Target, a DUF2007 domain-containing protein from Clostridia: MEKSWVKLVTLPNMMEAEILKGYLESSSIEVMVKSEAIGQIHGLTAGPLAEVEIWVPAEKYEEAEKLLKGFEENGSEGNTY

Starting binder, a 125-residue nanobody (VHH): QVQLQESGGGLVQAGGSLRLSCAASGGTSSIKAMGWFRQAPGKEREFVAASRLISGRTYYADSVRGRFTISRDNAKNTVYLEMNSLKPEDTAVYYCAAADSLFARVRNLGDYDFWGQGTQVTVSS

The site on the target comprised helical residues (Glu16, Ile19, Leu20, Leu68, Lys69, Phe71 to Glu73), a strand (Val9 to Leu11) and loop residues (Pro12, Glu51, Gly75 to Gly78, Thr80). Numbering is sequential along each chain, with no antibody scheme. All structures and binding outcomes here were predicted by a model, not measured.

At the start, the binder's CDR2 lay against target Leu68, Lys69, Glu72, Glu73 and Ser76. CDR3 met target Leu11, Pro12, Glu16, Ile19, Leu68 and Phe71, while Lys32 in CDR1 hydrogen-bonded to the backbone of target Thr10. Each mutant was made from the template, the best binder so far, and compared with it.

The first mutant, R52Q with S101N, ranked far lower. In the template, the binder's Arg52 rested against target Glu72 and Ser76, and its Ser101 hydrogen-bonded to target Glu16. The mutant could not be placed reliably. Losing a positive charge beside an acidic residue and enlarging the serine were both plausible causes.

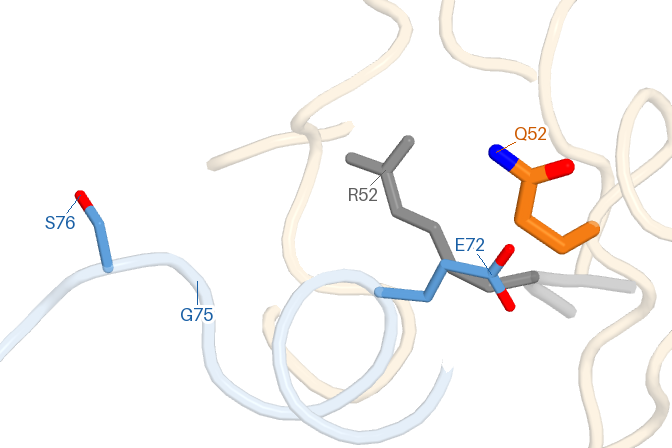
R52Q near target Glu72, Gly75 and Ser76, with the old side chain gray, the new one orange and target residues blue. Dashes in these pictures mark polar contacts in a single prediction; the discussion ignores those that don't recur across predictions.

With D100R and V106P, computed binding went up. Arg100 lay against target Pro12, as the aspartate had, and Pro106 reached target Glu77 where valine had made no lasting contact. The binder's Leu102 gained target Glu72, while Ser55 lost target Lys69. Reversing a negative charge may have suited this acidic target, and proline may have stiffened CDR3. Both replacements entered the template.

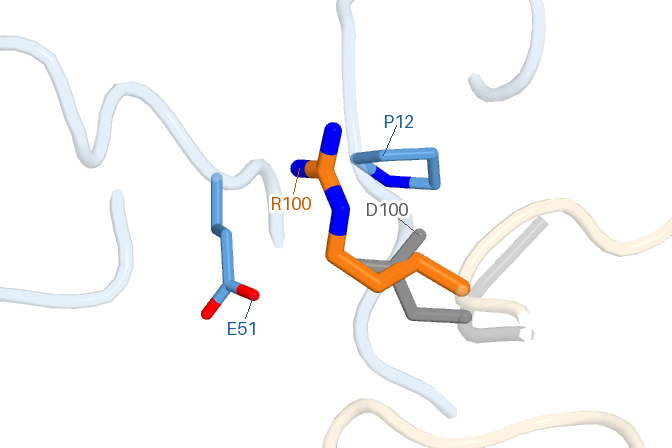
D100R with target Pro12 and Glu51.

The predicted effect of S101R with F103H was strongly negative. Arg101 touched target Glu16 without the serine's hydrogen bond, and the bond from the binder's Leu102 backbone to that glutamate vanished too. Phe103 had covered target Glu16, Ile19 and Phe71; histidine left the first two, met Gly75 and bonded to the Phe71 backbone. Opposite charge alone apparently could not replace a well-placed hydrogen bond and nonpolar cover.

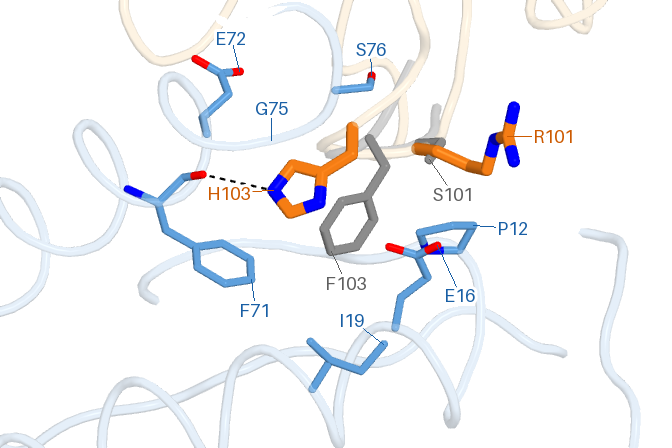
F103H and S101R with target Glu16, Ile19, Phe71 and Gly75.

R100P with L102E came out far behind in the prediction, and no dependable complex emerged. The binder's Leu102 had nestled among target Leu11, Leu68, Phe71 and Glu72. Glutamate there would put a negative charge in a largely hydrophobic patch flanked by acids. Proline at 100 also removed the arginine beside target Pro12 and may have bent the loop.

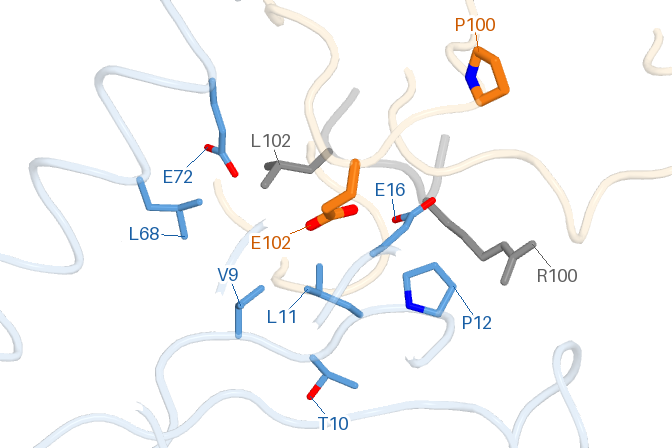
L102E and R100P with target Leu11, Pro12, Glu16, Leu68 and Glu72.

R52N and F103Y together were expected to reduce affinity greatly. The template had Arg52 against target Glu72 and Phe103 against target Glu16, Ile19 and Phe71, but the mutant's position was too uncertain to read contacts from. Asparagine lacks arginine's reach and charge, and tyrosine's hydroxyl may have fitted poorly on a partly nonpolar surface.

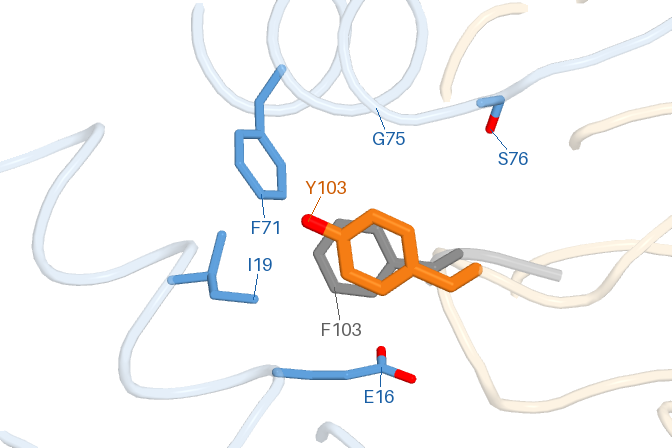
F103Y with target Glu16, Ile19 and Phe71.

Computed binding fell sharply for S55K with S101F. Both binder serines had hydrogen-bonded to target glutamates, Ser55 to Glu72 and Ser101 to Glu16. With no trustworthy model of the complex, one could only infer that the larger side chains crowded these close contacts, even though lysine offered a complementary charge.

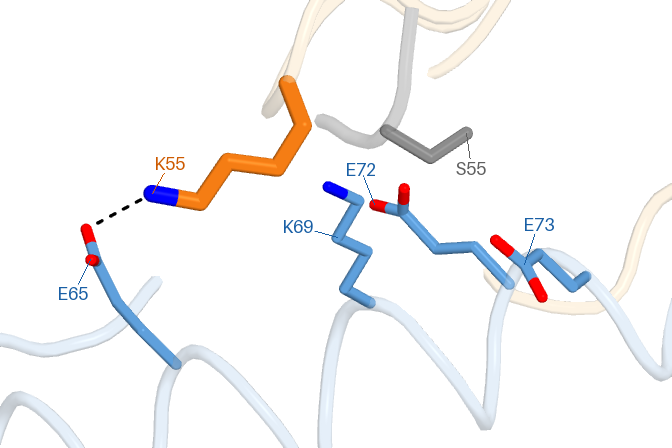
S55K with target Lys69, Glu72 and Glu73.

Paired with S101E, R52N ranked far below the template and gave no settled binding mode. The binder lost the arginine that had touched target Glu72, and a carboxylate took the place of the hydroxyl bonded to target Glu16. Repulsion there was likely, although the two effects could not be separated.

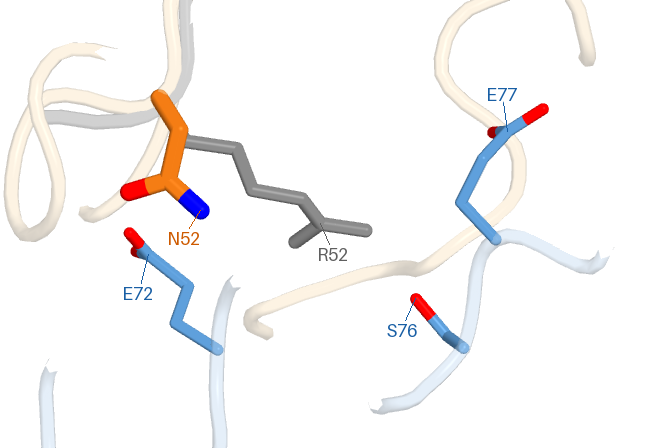
R52N, laid onto the earlier design's pose, with target Glu72, Ser76 and Glu77.

L53A with R105K left predicted binding about level. The binder's residue 53 only grazed target Glu72, whether leucine or alanine. Arg105 had no persistent contact, and lysine merely brushed target Ser76 and Asn79. Neither side chain seemed to carry much of the interface at this stage, and the template was kept.

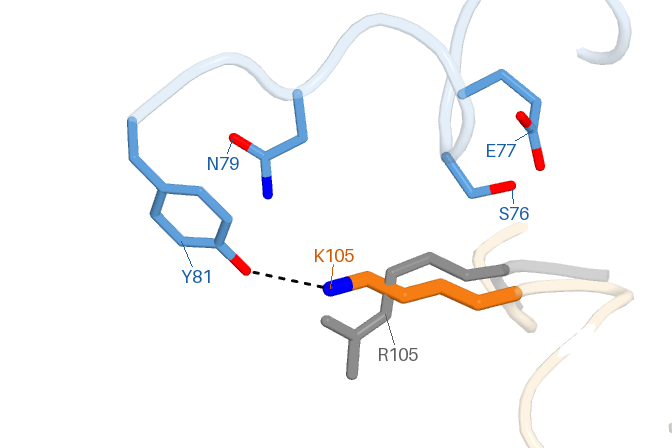
R105K with target Ser76, Glu77 and Asn79.

For S55I with F103K, the predicted effect was heavily negative, and the binder found no reliable placement. Isoleucine could not supply the hydroxyl with which Ser55 had bonded to target Glu72. Lysine put a flexible, charged chain where a ring had covered target Ile19 and Phe71. Either could have undone the fit.

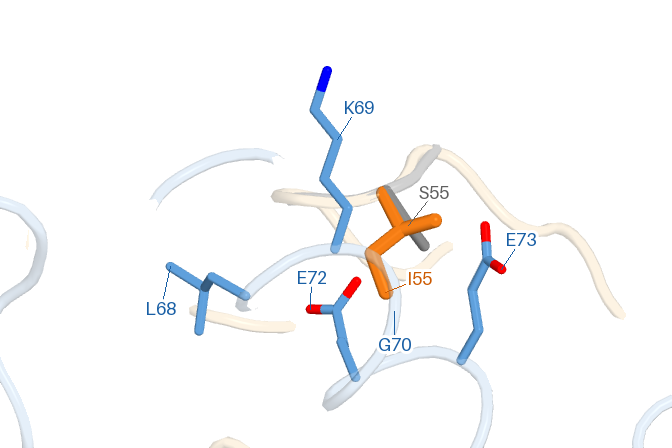
S55I, laid onto the earlier design's pose, with target Lys69, Glu72 and Glu73.

R57K with F103Q came out behind in the prediction. Arg57 had hydrogen-bonded to the backbone of target Glu73, whereas lysine simply leaned on that residue. Gln103 made only glancing contact with target Glu16, Ile19, Phe71 and Ser76, suggesting that a polar amide could not fill the space of the phenyl ring.

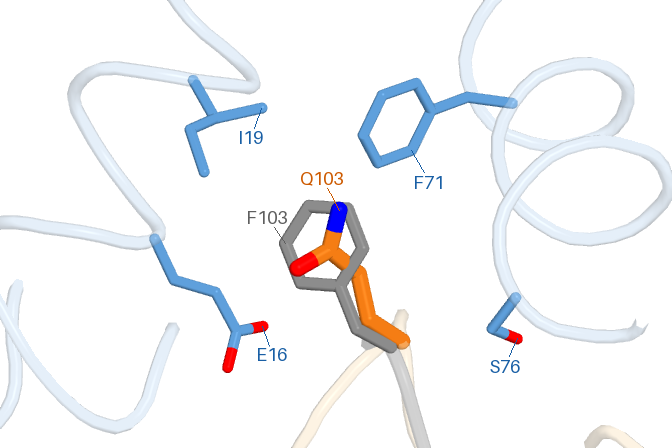
F103Q with target Glu16, Ile19, Phe71 and Ser76.

Combined with I31L, R57K was expected to enhance affinity. Lys57 again traded the arginine's backbone hydrogen bond for simple contact with target Glu73, and the binder's Ser55 regained target Lys69. Residue 31 had no stable target contact before or after, so the contacts explained little of the gain. The result did point to F103Q as the likelier liability in the previous mutant. I31L and R57K joined the template.

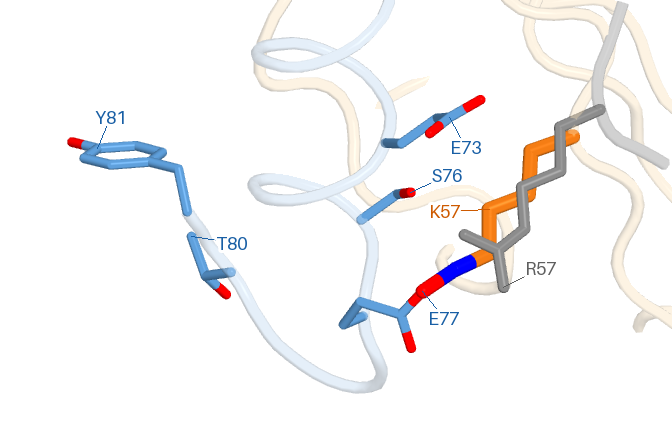
R57K with target Glu73, Ser76 and Glu77.

I54V with S101P sent computed binding steeply down, leaving the arrangement of the complex unresolved. The binder's Ile54 had sat against target Leu68, Lys69 and Glu72, and valine trimmed it by one carbon. Proline at 101 removed the hydroxyl that bonded to target Glu16 and constrained the backbone next to Leu102, chemically the more drastic change.

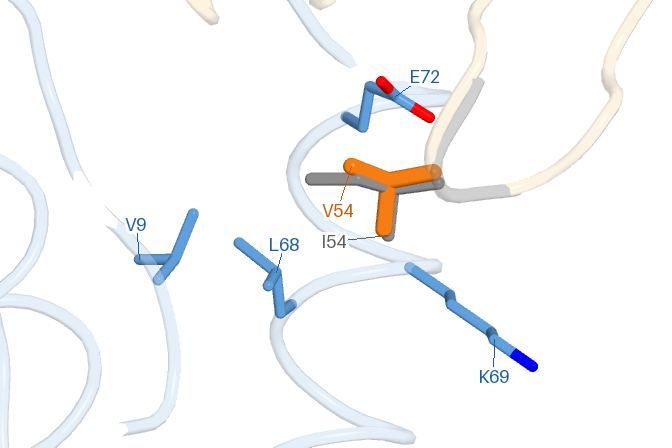
I54V with target Leu68, Lys69 and Glu72.

The mutant carrying S101D and P106V ranked much lower. Asp101 pressed its negative charge close to target Glu16, where serine had made a hydrogen bond. Pro106 had no lasting contact in this template, while the restored valine formed a main-chain hydrogen bond with target Glu77, and the binder's Arg105 reached target Gly78. The charge clash probably outweighed these additions.

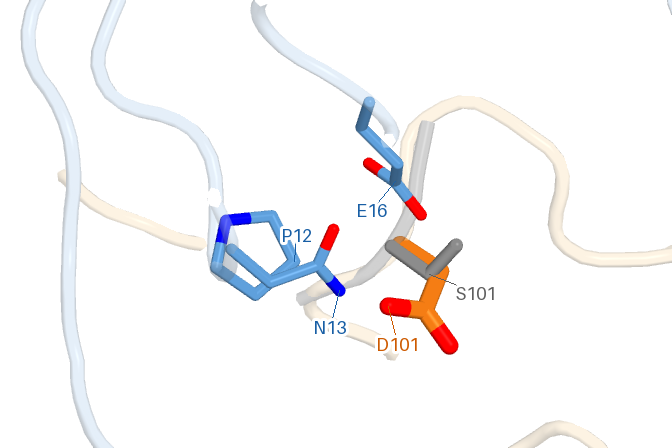
S101D with target Pro12, Asn13 and Glu16.

S30G with I54V made no appreciable difference to the prediction. Val54 kept isoleucine's contacts with target Leu68, Lys69 and Glu72, including its backbone hydrogen bond to Glu72. The binder's residue 30 stayed peripheral, skimming target Glu51 as serine and Thr10 as glycine. Valine thus seemed tolerated, which implicated S101P in the earlier pairing. Neither replacement was retained.

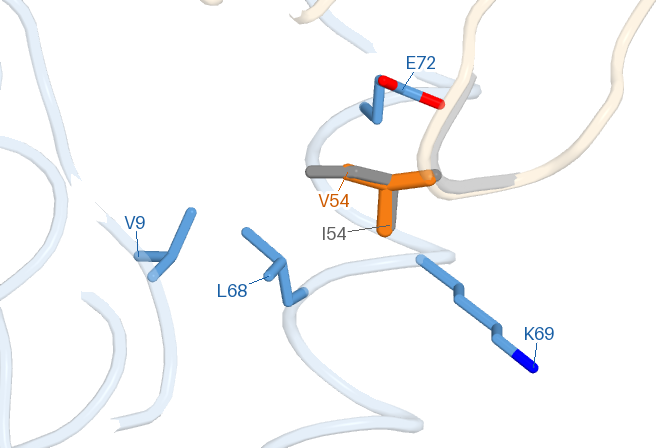
I54V with target Val9, Leu68, Lys69 and Glu72.

K32M with S55W was expected to reduce affinity severely, and no credible pose was obtained. Methionine lacked the amino group that let Lys32 bond to the backbone of target Thr10. Tryptophan was probably too bulky for the spot Ser55 had occupied against target Lys69, Glu72 and Glu73.

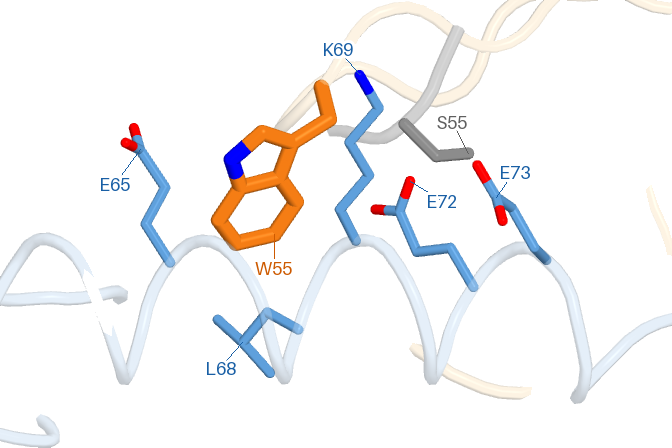
S55W with target Lys69, Glu72 and Glu73.

N108V with D113G came out ahead in the prediction. Val108 touched target Gly78, where asparagine had made no consistent contact; residue 113 had none in either form. The binder's Arg52 gained hydrogen bonds to the backbone of target Gly75 and Ser76, while Ser55 lost its close packing with target Glu72 but kept its hydrogen bonds. A better seat on the target loop, or the loss of a negative charge, may have helped. Both replacements were carried forward.

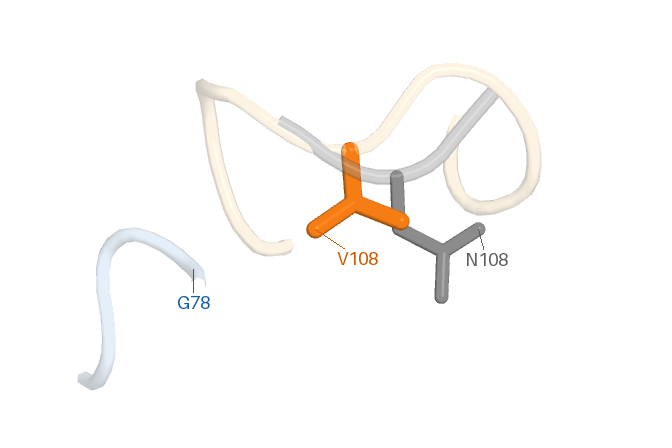
N108V with target Gly78.

The predicted effect of I54T with L102G was large and negative, with no convincing complex. Glycine removed the side chain that had filled the space among target Leu11, Leu68, Phe71 and Glu72. Threonine, though close in size to the tolerated valine, brought a hydroxyl toward target Leu68. Both plausibly weakened the nonpolar center of the interface.

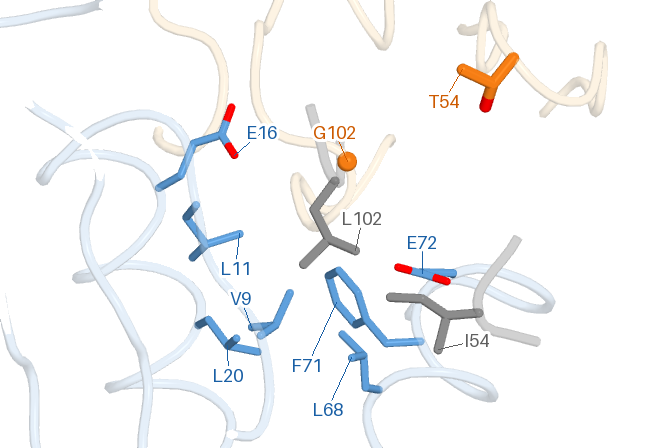
L102G and I54T with target Leu11, Leu68, Phe71 and Glu72.

The best design overall was the N108V, D113G mutant, which also carried I31L, R57K, D100R and V106P. It ranked far higher than the start, and its interface was predicted with confidence.

Final binder: QVQLQESGGGLVQAGGSLRLSCAASGGTSSLKAMGWFRQAPGKEREFVAASRLISGKTYYADSVRGRFTISRDNAKNTVYLEMNSLKPEDTAVYYCAAARSLFARPRVLGDYGFWGQGTQVTVSS

In this model, the binder's Arg100 formed a salt bridge with target Glu51, and Lys57 bonded to the backbone of target Glu73. Binder residues 105 to 108 ran along target Ser76 to Gly78, with Arg107 holding target Glu77 through a salt bridge and a main-chain hydrogen bond.

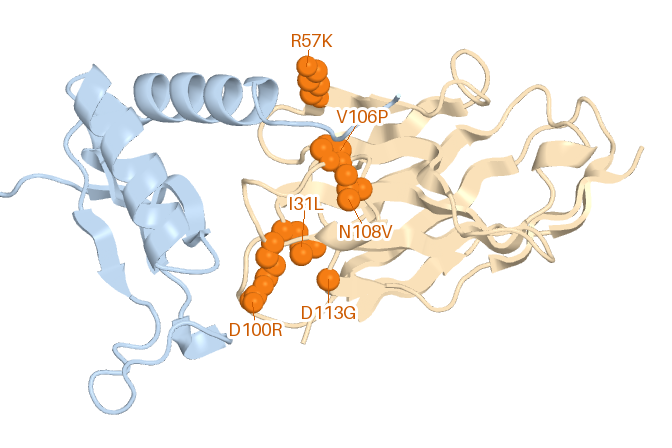
The final complex, target pale blue and binder pale orange, with side chains that differ from the start as orange spheres.

Because replacements came in pairs, preferences at single positions remained inferences. The predictions favored a hydrophobic center on the binder: Leu102 against target Leu11, Leu68 and Phe71, Phe103 over target Ile19 and Phe71, and isoleucine or valine at 54 beside target Leu68. Next to it they favored small hydroxyls, Ser55 for target Glu72 and Ser101 for target Glu16. Around the edge they favored basic side chains, with Lys32, Arg52 and Lys57 bonding to the target's backbone and Arg100 and Arg107 meeting its glutamates. The gains came with changes outside the center, including Pro106 and Val108 along the target's loop.

The predictions argued against an acid facing target Glu16, any of the tested substitutes for either serine, a shorter neutral residue at 52, a charged or absent side chain at 102, and a more polar one at 103. Even added positive charge fared poorly in mutants where it displaced those serines or the phenyl ring.